Engineer: The target is NADPH-dependent FMN reductase: MKIGIIIHSHSGNTLSVAQKIKDRLAAAGHSVNLEQVTAVNGDPKEARNVQLKDIPDTSKYDLLIFGAPVWAFSLSPVMKLYLSQLPSMQGKKIGCFVTQQLRFRFMGGNNAISQMKKACQSKGGSIYETGIVNWSHKQREARIEEVVQKLGEV

The starting minibinder is: ESDREKMVKFIIKIARESGLDEAAEKIEKIYEKLKENDSERLFNEAIEVLMEAADDDPELRKLFFS

This is the structural model for those sequences.
């Protein structure tokens, strides 16, 4: 299966989770690419005026996994803009995950994952799994492994 | 109590603990309206107040933009 993992990552947290998902899916025999969405100015202060720079193409993938950080209690504006300009996802299986610095899911993670799901579903994507990683959690590595396993079961 | 109400209450606590009392007061007024009419618009307004107040606070920026 051709799988695309497409993320926005600012501090490296989202990227590190995405790499683990890639490694698990590749070990299972899938063709997996990890790509990054970037903005012309990646500074969070410019979050109101996002302009995309690297814009990965989704058309070549059978299954897509999107990942992004929670910024200001919401989905990253970079990922929001990216998803909004994508073509139809009809017939594609979609996984979603977010990383947040804050401890509890109600502090942005639930909102961000809901926004990501809705963006994908509005374009016809079928959500097979989601995950939220709390980076300040004492058992962060166990939480990451749980999310990696869930998203890696395609 | 909705998830938006819980999140705005938490935001008020963060603002107070961070010495952002003016922002906290603004968010408290929004929270009272949110309790009467739970809306995404009011929630987004509360978030904007916090983000503007936290713009020059490195500790809060690290928490919110990682």
């Amino acid at each position: 299966m051709k799988i695309g993992i497409i993320i926005h990552s600012h501090s490296g947290n989202t990227l590190s989770v995405a790499q683990k998902i890639k490694d698990r899916l590749a070990a299972a025999g899938h063709s997996v690419n990890l790509e990054q969405v970037t903005a012309v100015n990646g500074d969070p202060k410019e979050a109101r005026n996002v302009q995309l720079k690297d814009i990965p193409d989704t058309s070549k993938y059978d299954l897509l996994i999107f990942g992004a950080p929670v910024w200001a209690f919401s989905l990253s504006p970079v990922m929001k803009l990216y998803l909004s300009q994508l073509p139809s996802m009809q017939g594609k299986k979609i996984g979603c995950f977010v990383t947040q610095q804050l401890r509890f899911r109600f502090m942005g993670g639930n909102n961000a994952i809901s926004q990501m799901k809705k963006a994908c579903q509005s374009k016809g994507g079928s959500i097979y799994e989601t995950g939220i990683v709390n980076w300040s959690h004492k058992q962060r590595e166990a939480r990451i492994e749980e999310v990696v396993q869930k998203l890696g079961e395609v | 109590e909705s998830d938006r109400e819980k999140m705005v209450k938490f935001i008020i606590k963060i603002a107070r603990e961070s010495g952002l009392d003016e922002a906290a007061e603004k968010i408290e007024k929004i929270y009272e309206k949110l309790k009467e009419n739970d809306s995404e618009r009011l929630f987004n307004e509360a978030i904007e107040v916090l983000m503007e107040a936290a713009d020059d606070d490195p500790e809060l920026r690290k928490l919110f933009f990682s």

Analyst: All structures and binding changes here come from computer prediction, not laboratory measurement.

Engineer: Binder Leu63, in helix 4, rests against target Leu102. What does Leu63Tyr do?

Analyst: Computed binding goes down, so the starting sequence remains the working design. No reliable pose emerges, but the larger ring may fit poorly beside target Leu102.

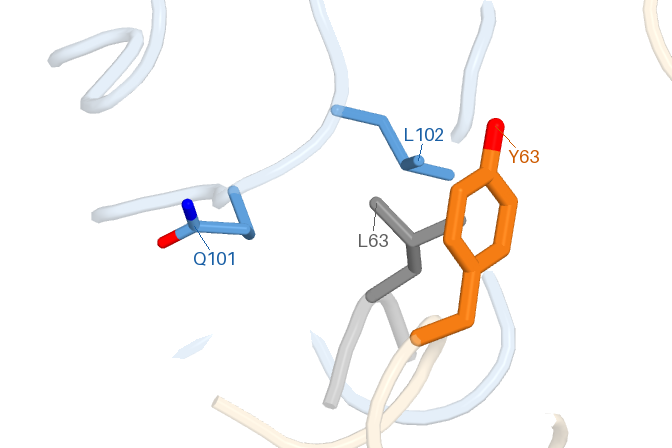
Leu63Tyr is shown with the old side chain gray, the new one orange, and target Gln101 and Leu102 blue. Throughout, dashed lines are the polar contacts of just the one model drawn; the text counts only contacts that most of the models share.

Engineer: What about Glu48Gln/Glu52Trp/Arg61Lys? Binder Glu48 forms a salt bridge with target Arg48, which Glu52 grazes. Binder Arg61 pairs with target Asp43 and touches Lys45.

Analyst: This mutant is inferior by the score and has no dependable pose. Disturbed charge pairing could be responsible, though the replacements cannot be judged separately.

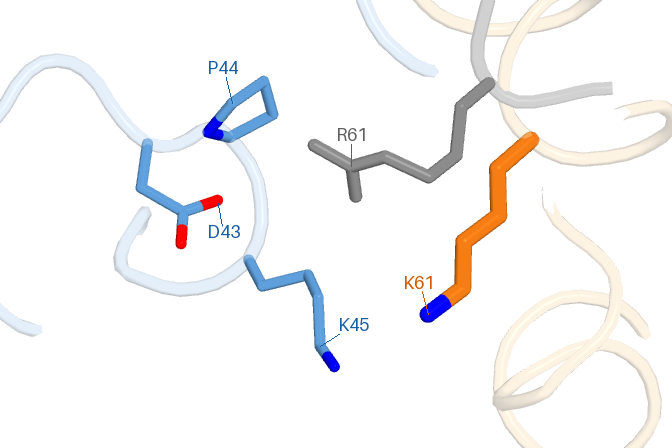
Arg61Lys appears beside target Asp43, Pro44 and Lys45.

Engineer: Phe65, in the binder's tail, lies against target Pro44, Trp71 and Ala72. How does Phe65Leu fare?

Analyst: It is predicted to diminish binding. Its placement is uncertain, but leucine plausibly covers this nonpolar patch less well than a flat ring.

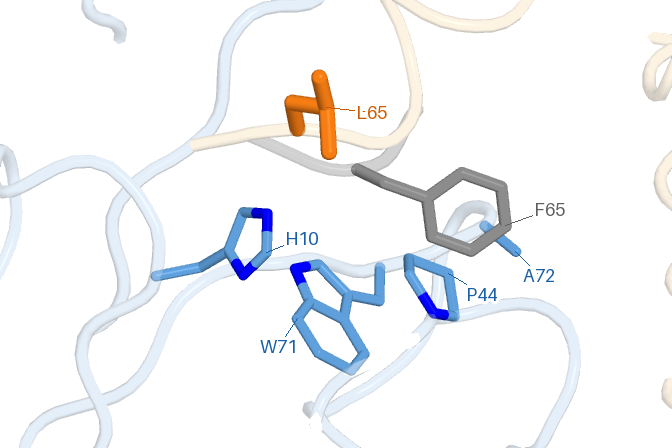
Phe65Leu is drawn with target His10, Pro44, Trp71 and Ala72.

Engineer: And Lys6Leu/Ile47Val? Binder Lys6, in helix 1, touches target Phe106, while Ile47, in helix 3, touches target Phe73.

Analyst: The modelled interaction gets much stronger, and this becomes the working design. Leu6 has no consistent contact, and Val47 only brushes target Ala72 and Phe73. Binder Ile14 and Phe43 take over from Met7 and Phe10 against Phe73, and binder Arg4 hydrogen-bonds to target Asn111. The helices seem to settle differently, but neither replacement alone can be credited.

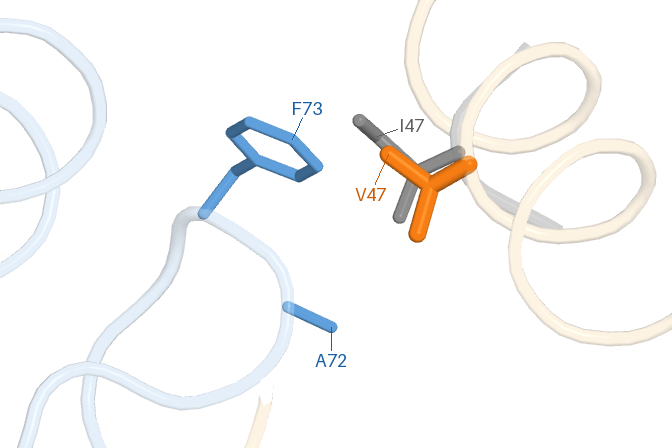
Ile47Val appears with target Ala72 and Phe73.

Engineer: The binder's terminal Ser66 hydrogen-bonds through its backbone to target Ser11 and touches Gln101. What happens with Ser66Asn?

Analyst: Computed binding drops sharply. Asn66 bonds instead to target Trp71 and the Thr99 backbone, while binder Arg4 and Leu50 lose contacts. In this design, rearranging the tail may unsettle the wider interface.

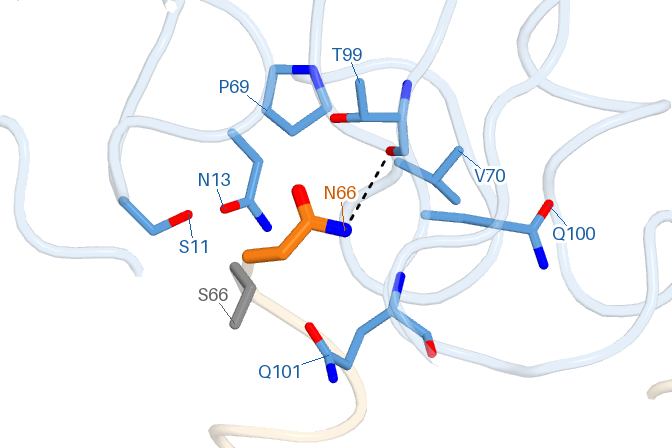
Ser66Asn is shown near target Ser11, Thr99, Gln100 and Gln101.

Engineer: How about Ile11Leu/Phe43Met/Met51Val? All three original residues touch target Phe73, and Met51 also meets target Ala72.

Analyst: The combination is predicted to be very damaging. Leu11 keeps target Phe73, but Met43 shifts to target Asn111 and Val51 scarcely reaches Ala72. Binder Ile14 and Leu50 also leave Phe73, so poorer burial of that ring is a likely cause.

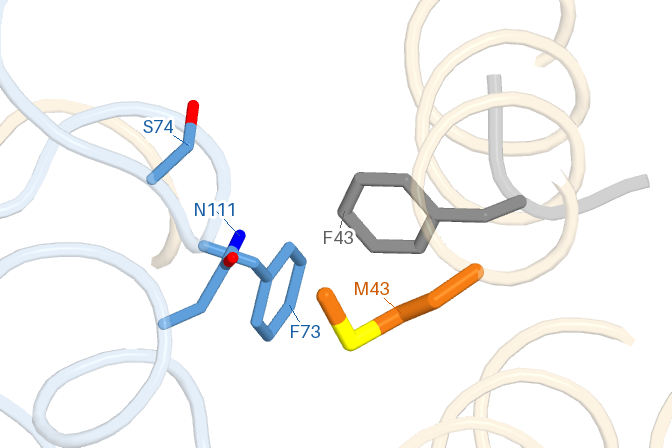
Phe43Met is drawn with target Phe73, Ser74 and Asn111.

Engineer: Binder Met7 now sits against target Asn111. What does Met7Gln give?

Analyst: The modelled interaction gets weaker. Binder Gln7 and Leu6 both reach target Phe106, so the contacts offer no clear explanation.

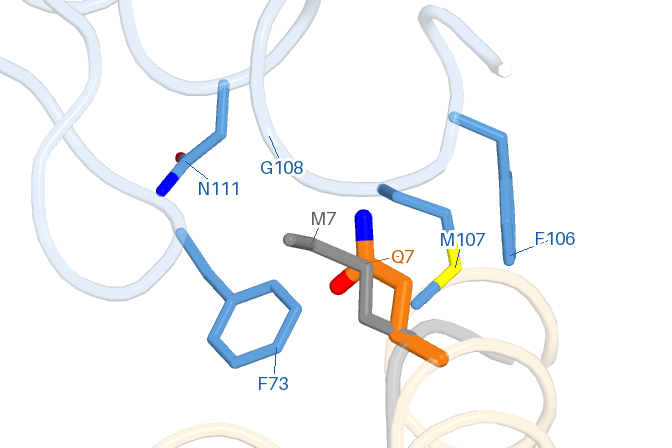
Met7Gln appears among target Phe73, Phe106, Met107 and Asn111.

Engineer: And Leu50Ala/Arg61Ala/Leu63Phe? The original residues touch target Phe73, Lys45 and Leu102, respectively.

Analyst: It is far inferior by the score, with no trustworthy pose. The alanines may remove useful packing, and a ring at 63 may again fit badly, but their shares are unknown.

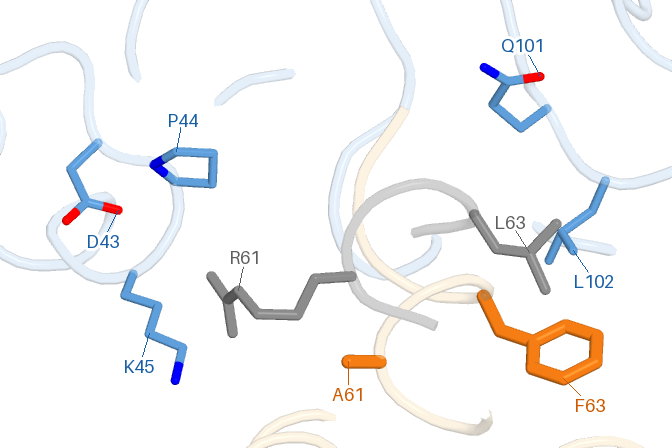
Leu63Phe and Arg61Ala are shown with target Asp43, Lys45 and Leu102.

Engineer: What of Met7Gln/Met51Tyr/Lys62Arg? Binder Met7 contacts target Asn111, Met51 contacts target Ala72 and Phe73, and Lys62 skims target Gln101.

Analyst: This mutant is predicted to boost binding and becomes the working design. Tyr51 lies against target Pro44 and Ala47. Gln7 touches target Phe73 and hydrogen-bonds to the Phe106 backbone, while binder Arg62 stays peripheral. Tyrosine's reach may help. Since Met7Gln alone was unfavorable, the gain seems to need at least one of its companions.

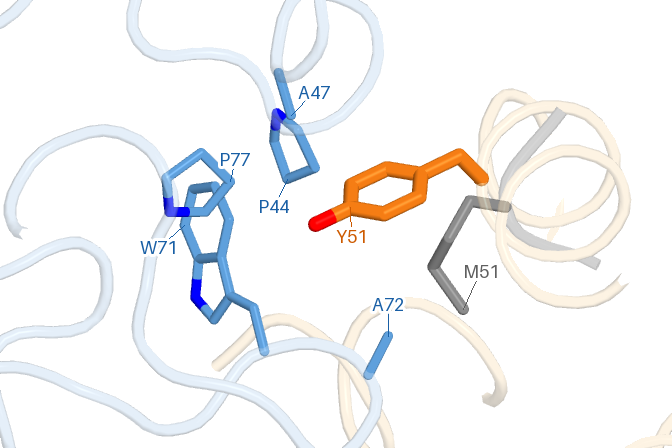
Met51Tyr is shown near target Pro44, Ala47 and Ala72, with the old binder laid onto the new pose.

Engineer: Binder Leu63 still touches target Leu102. How does Leu63Ile compare?

Analyst: Computed binding goes up, and the working design takes this replacement. Ile63 keeps the contact with target Leu102, binder Phe64 leaves that residue, and Ser66 gains a hydrogen bond to target Gln101. Branching nearer the backbone may position the tail better while staying compact and nonpolar.

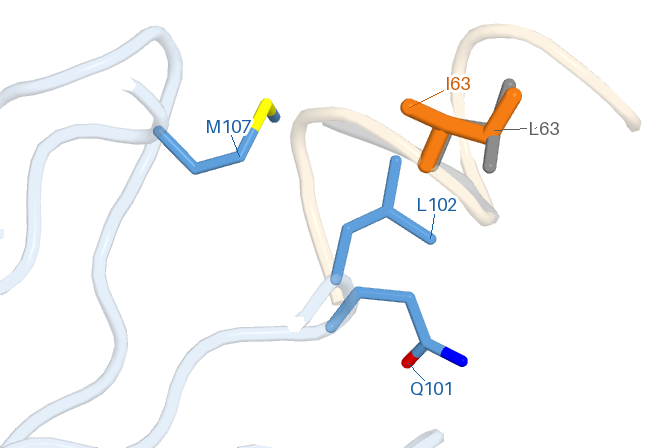
Leu63Ile appears beside target Gln101, Leu102 and Met107.

Engineer: With binder Ser66 now bonded to target Ser11 and Gln101, what does Ser66Asn do?

Analyst: It is predicted to be tolerated, with essentially no change, so serine stays. Asn66 hydrogen-bonds to target Ser11, Asn13, Gln101 and Trp71. Unlike before, it holds on to Ser11, which may explain the different outcome.

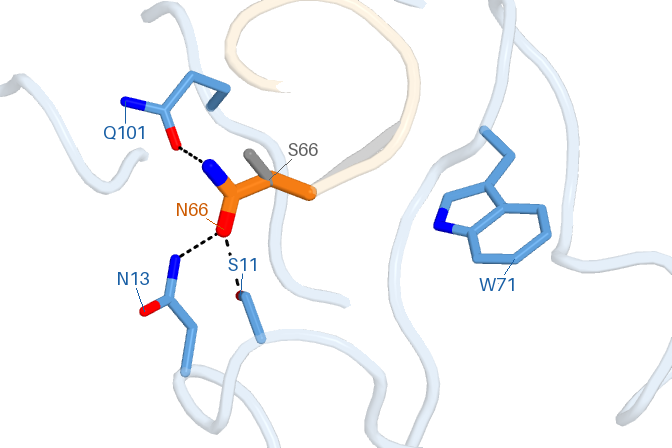
Ser66Asn is drawn with target Ser11, Asn13, Trp71 and Gln101.

Engineer: And Ser18Glu/Tyr31Leu/Ser66Asn? Ser66 has those same bonds, while binder Ser18 and Tyr31, in helices 1 and 2, lack lasting target contacts.

Analyst: The modelled interaction gets far weaker, and no pose is convincing. Because Ser66Asn alone is tolerated here, the added replacements are suspect, perhaps through effects on the binder's fold.

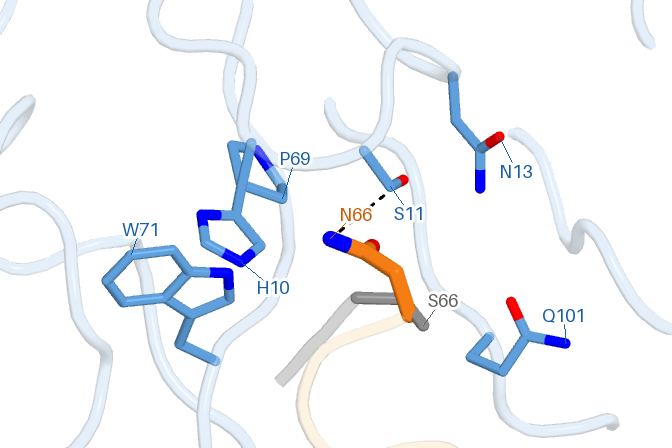
Ser66Asn appears near target His10, Ser11, Trp71 and Gln101.

Engineer: What about Tyr51Ile/Asp55Asn/Phe65Ser? Binder Tyr51 covers target Pro44, Ala47 and Ala72. Binder Asp55 touches target Lys45, near the like-charged Asp43. Binder Phe65 meets target Pro44, Trp71 and Ala72.

Analyst: It is predicted to diminish binding greatly, and its placement is unresolved. Losing both rings around target Pro44 probably outweighs any relief of charge repulsion.

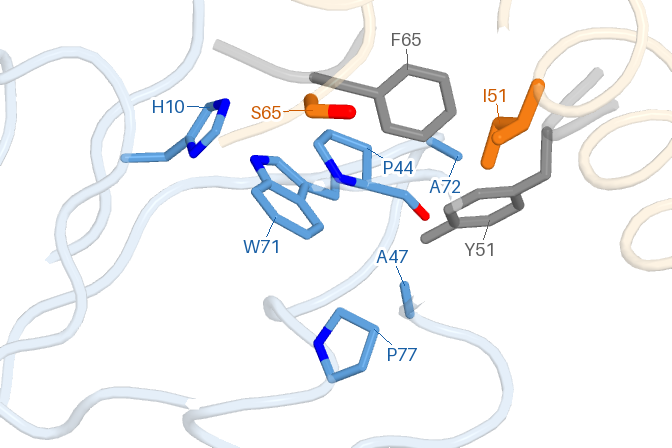
Tyr51Ile and Phe65Ser are shown with target Pro44, Ala47, Trp71 and Ala72, with the mutant laid onto the earlier pose.

Engineer: How does Gln7Lys/Ser66Asn fare? Binder Gln7 touches target Phe73 and Phe106, bonding to the latter's backbone, and Ser66 bonds to target Ser11 and Gln101.

Analyst: Computed binding falls steeply. Lys7 retains only target Phe73, and Asn66 only a backbone bond to target Trp71. Lysine is the likely problem, alone or with Asn66, as it loses glutamine's hydrogen bond and brings charge to a nonpolar patch.

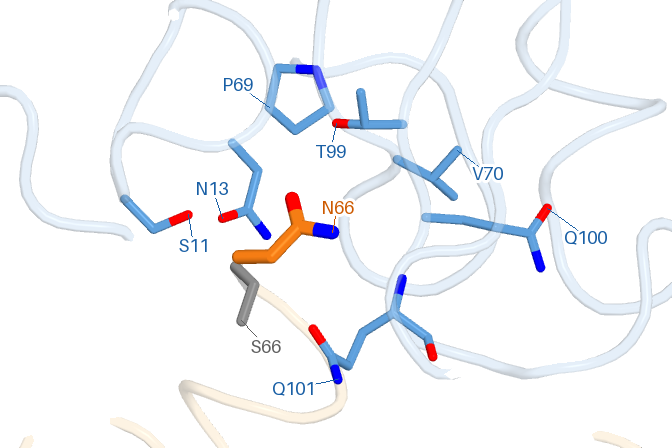
Ser66Asn is drawn near target Ser11, Asn13, Thr99 and Gln101.

Engineer: Binder Lys35, in helix 2, has no persistent target contact. What does Lys35Gly do?

Analyst: It is inferior by the score. Gly35 makes no steady contact either, yet packing shifts elsewhere and binder Ser66 loses its bond to target Gln101. Glycine's flexibility may loosen the helix bundle.

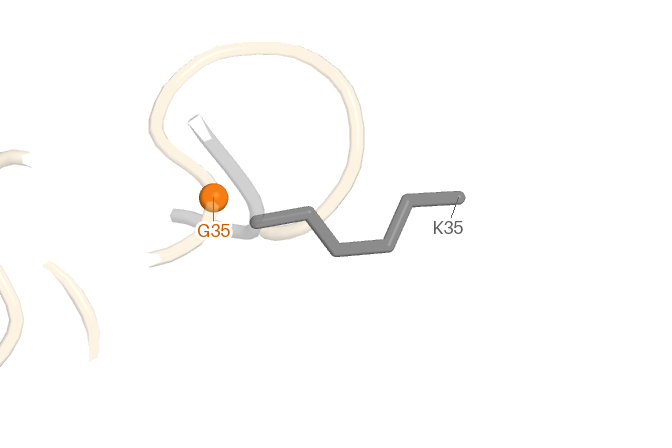
Lys35Gly is shown with no target residue close enough to draw.

Engineer: Binder Phe65 touches target Pro44, Trp71 and Ala72, with a backbone bond to Trp71. What does Phe65Leu do in this working design?

Analyst: It is predicted to be severely damaging. Leu65 keeps target Pro44 and Trp71, including the bond, but loses Ala72, and binder Ser66 no longer bonds to target Gln101. As before, leucine seems too small for the patch.

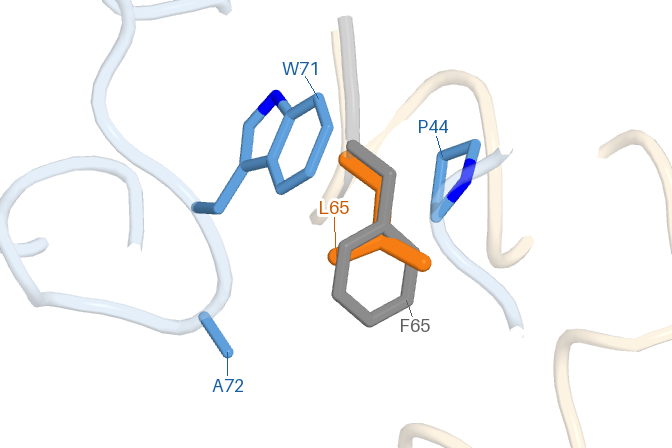
Phe65Leu appears with target Pro44, Trp71 and Ala72.

Engineer: Which design comes out best overall?

Analyst: The one carrying Lys6Leu/Met7Gln/Ile47Val/Met51Tyr/Lys62Arg/Leu63Ile. It is far superior to the start by the score, and its interface is confidently predicted.

Its sequence is: ESDRELQVKFIIKIARESGLDEAAEKIEKIYEKLKENDSERLFNEAVEVLYEAADDDPELRRIFFS

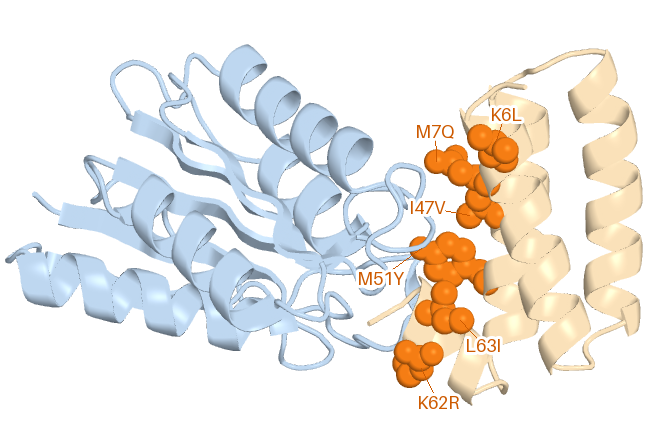
The final complex shows the target pale blue, the binder pale orange, and side chains differing from the start as orange spheres.

Engineer: What does this target want from a binder?

Analyst: The predictions favor covering two nonpolar patches. Target Phe73, Leu102, Phe106 and Met107 take binder Phe10, Ile11, Phe43, Phe64 and a compact aliphatic residue at 63, preferably isoleucine. Target Pro44, Ala47, Trp71 and Ala72 take aromatic rings at binder positions 51 and 65, with the clearest evidence for Phe65. Binder Leu6 and Val47 are favored as a pair despite little direct contact.

Polar contacts complete the modelled interface. Binder Glu48 and Glu52 pair with target Arg48, and binder Arg61 with target Asp43. The backbone of binder residues 64 to 66 bonds to target Ala72, Trp71 and Ser11. Serine is the safer choice at 66, and glutamine at 7 is favored only alongside other replacements.

The predictions argue against shrinking binder Phe65, tyrosine at 63, lysine at 7 and glycine at helical position 35. More tentatively, since the evidence comes from combined replacements, they disfavor disturbing the salt bridges or thinning the packing around target Phe73.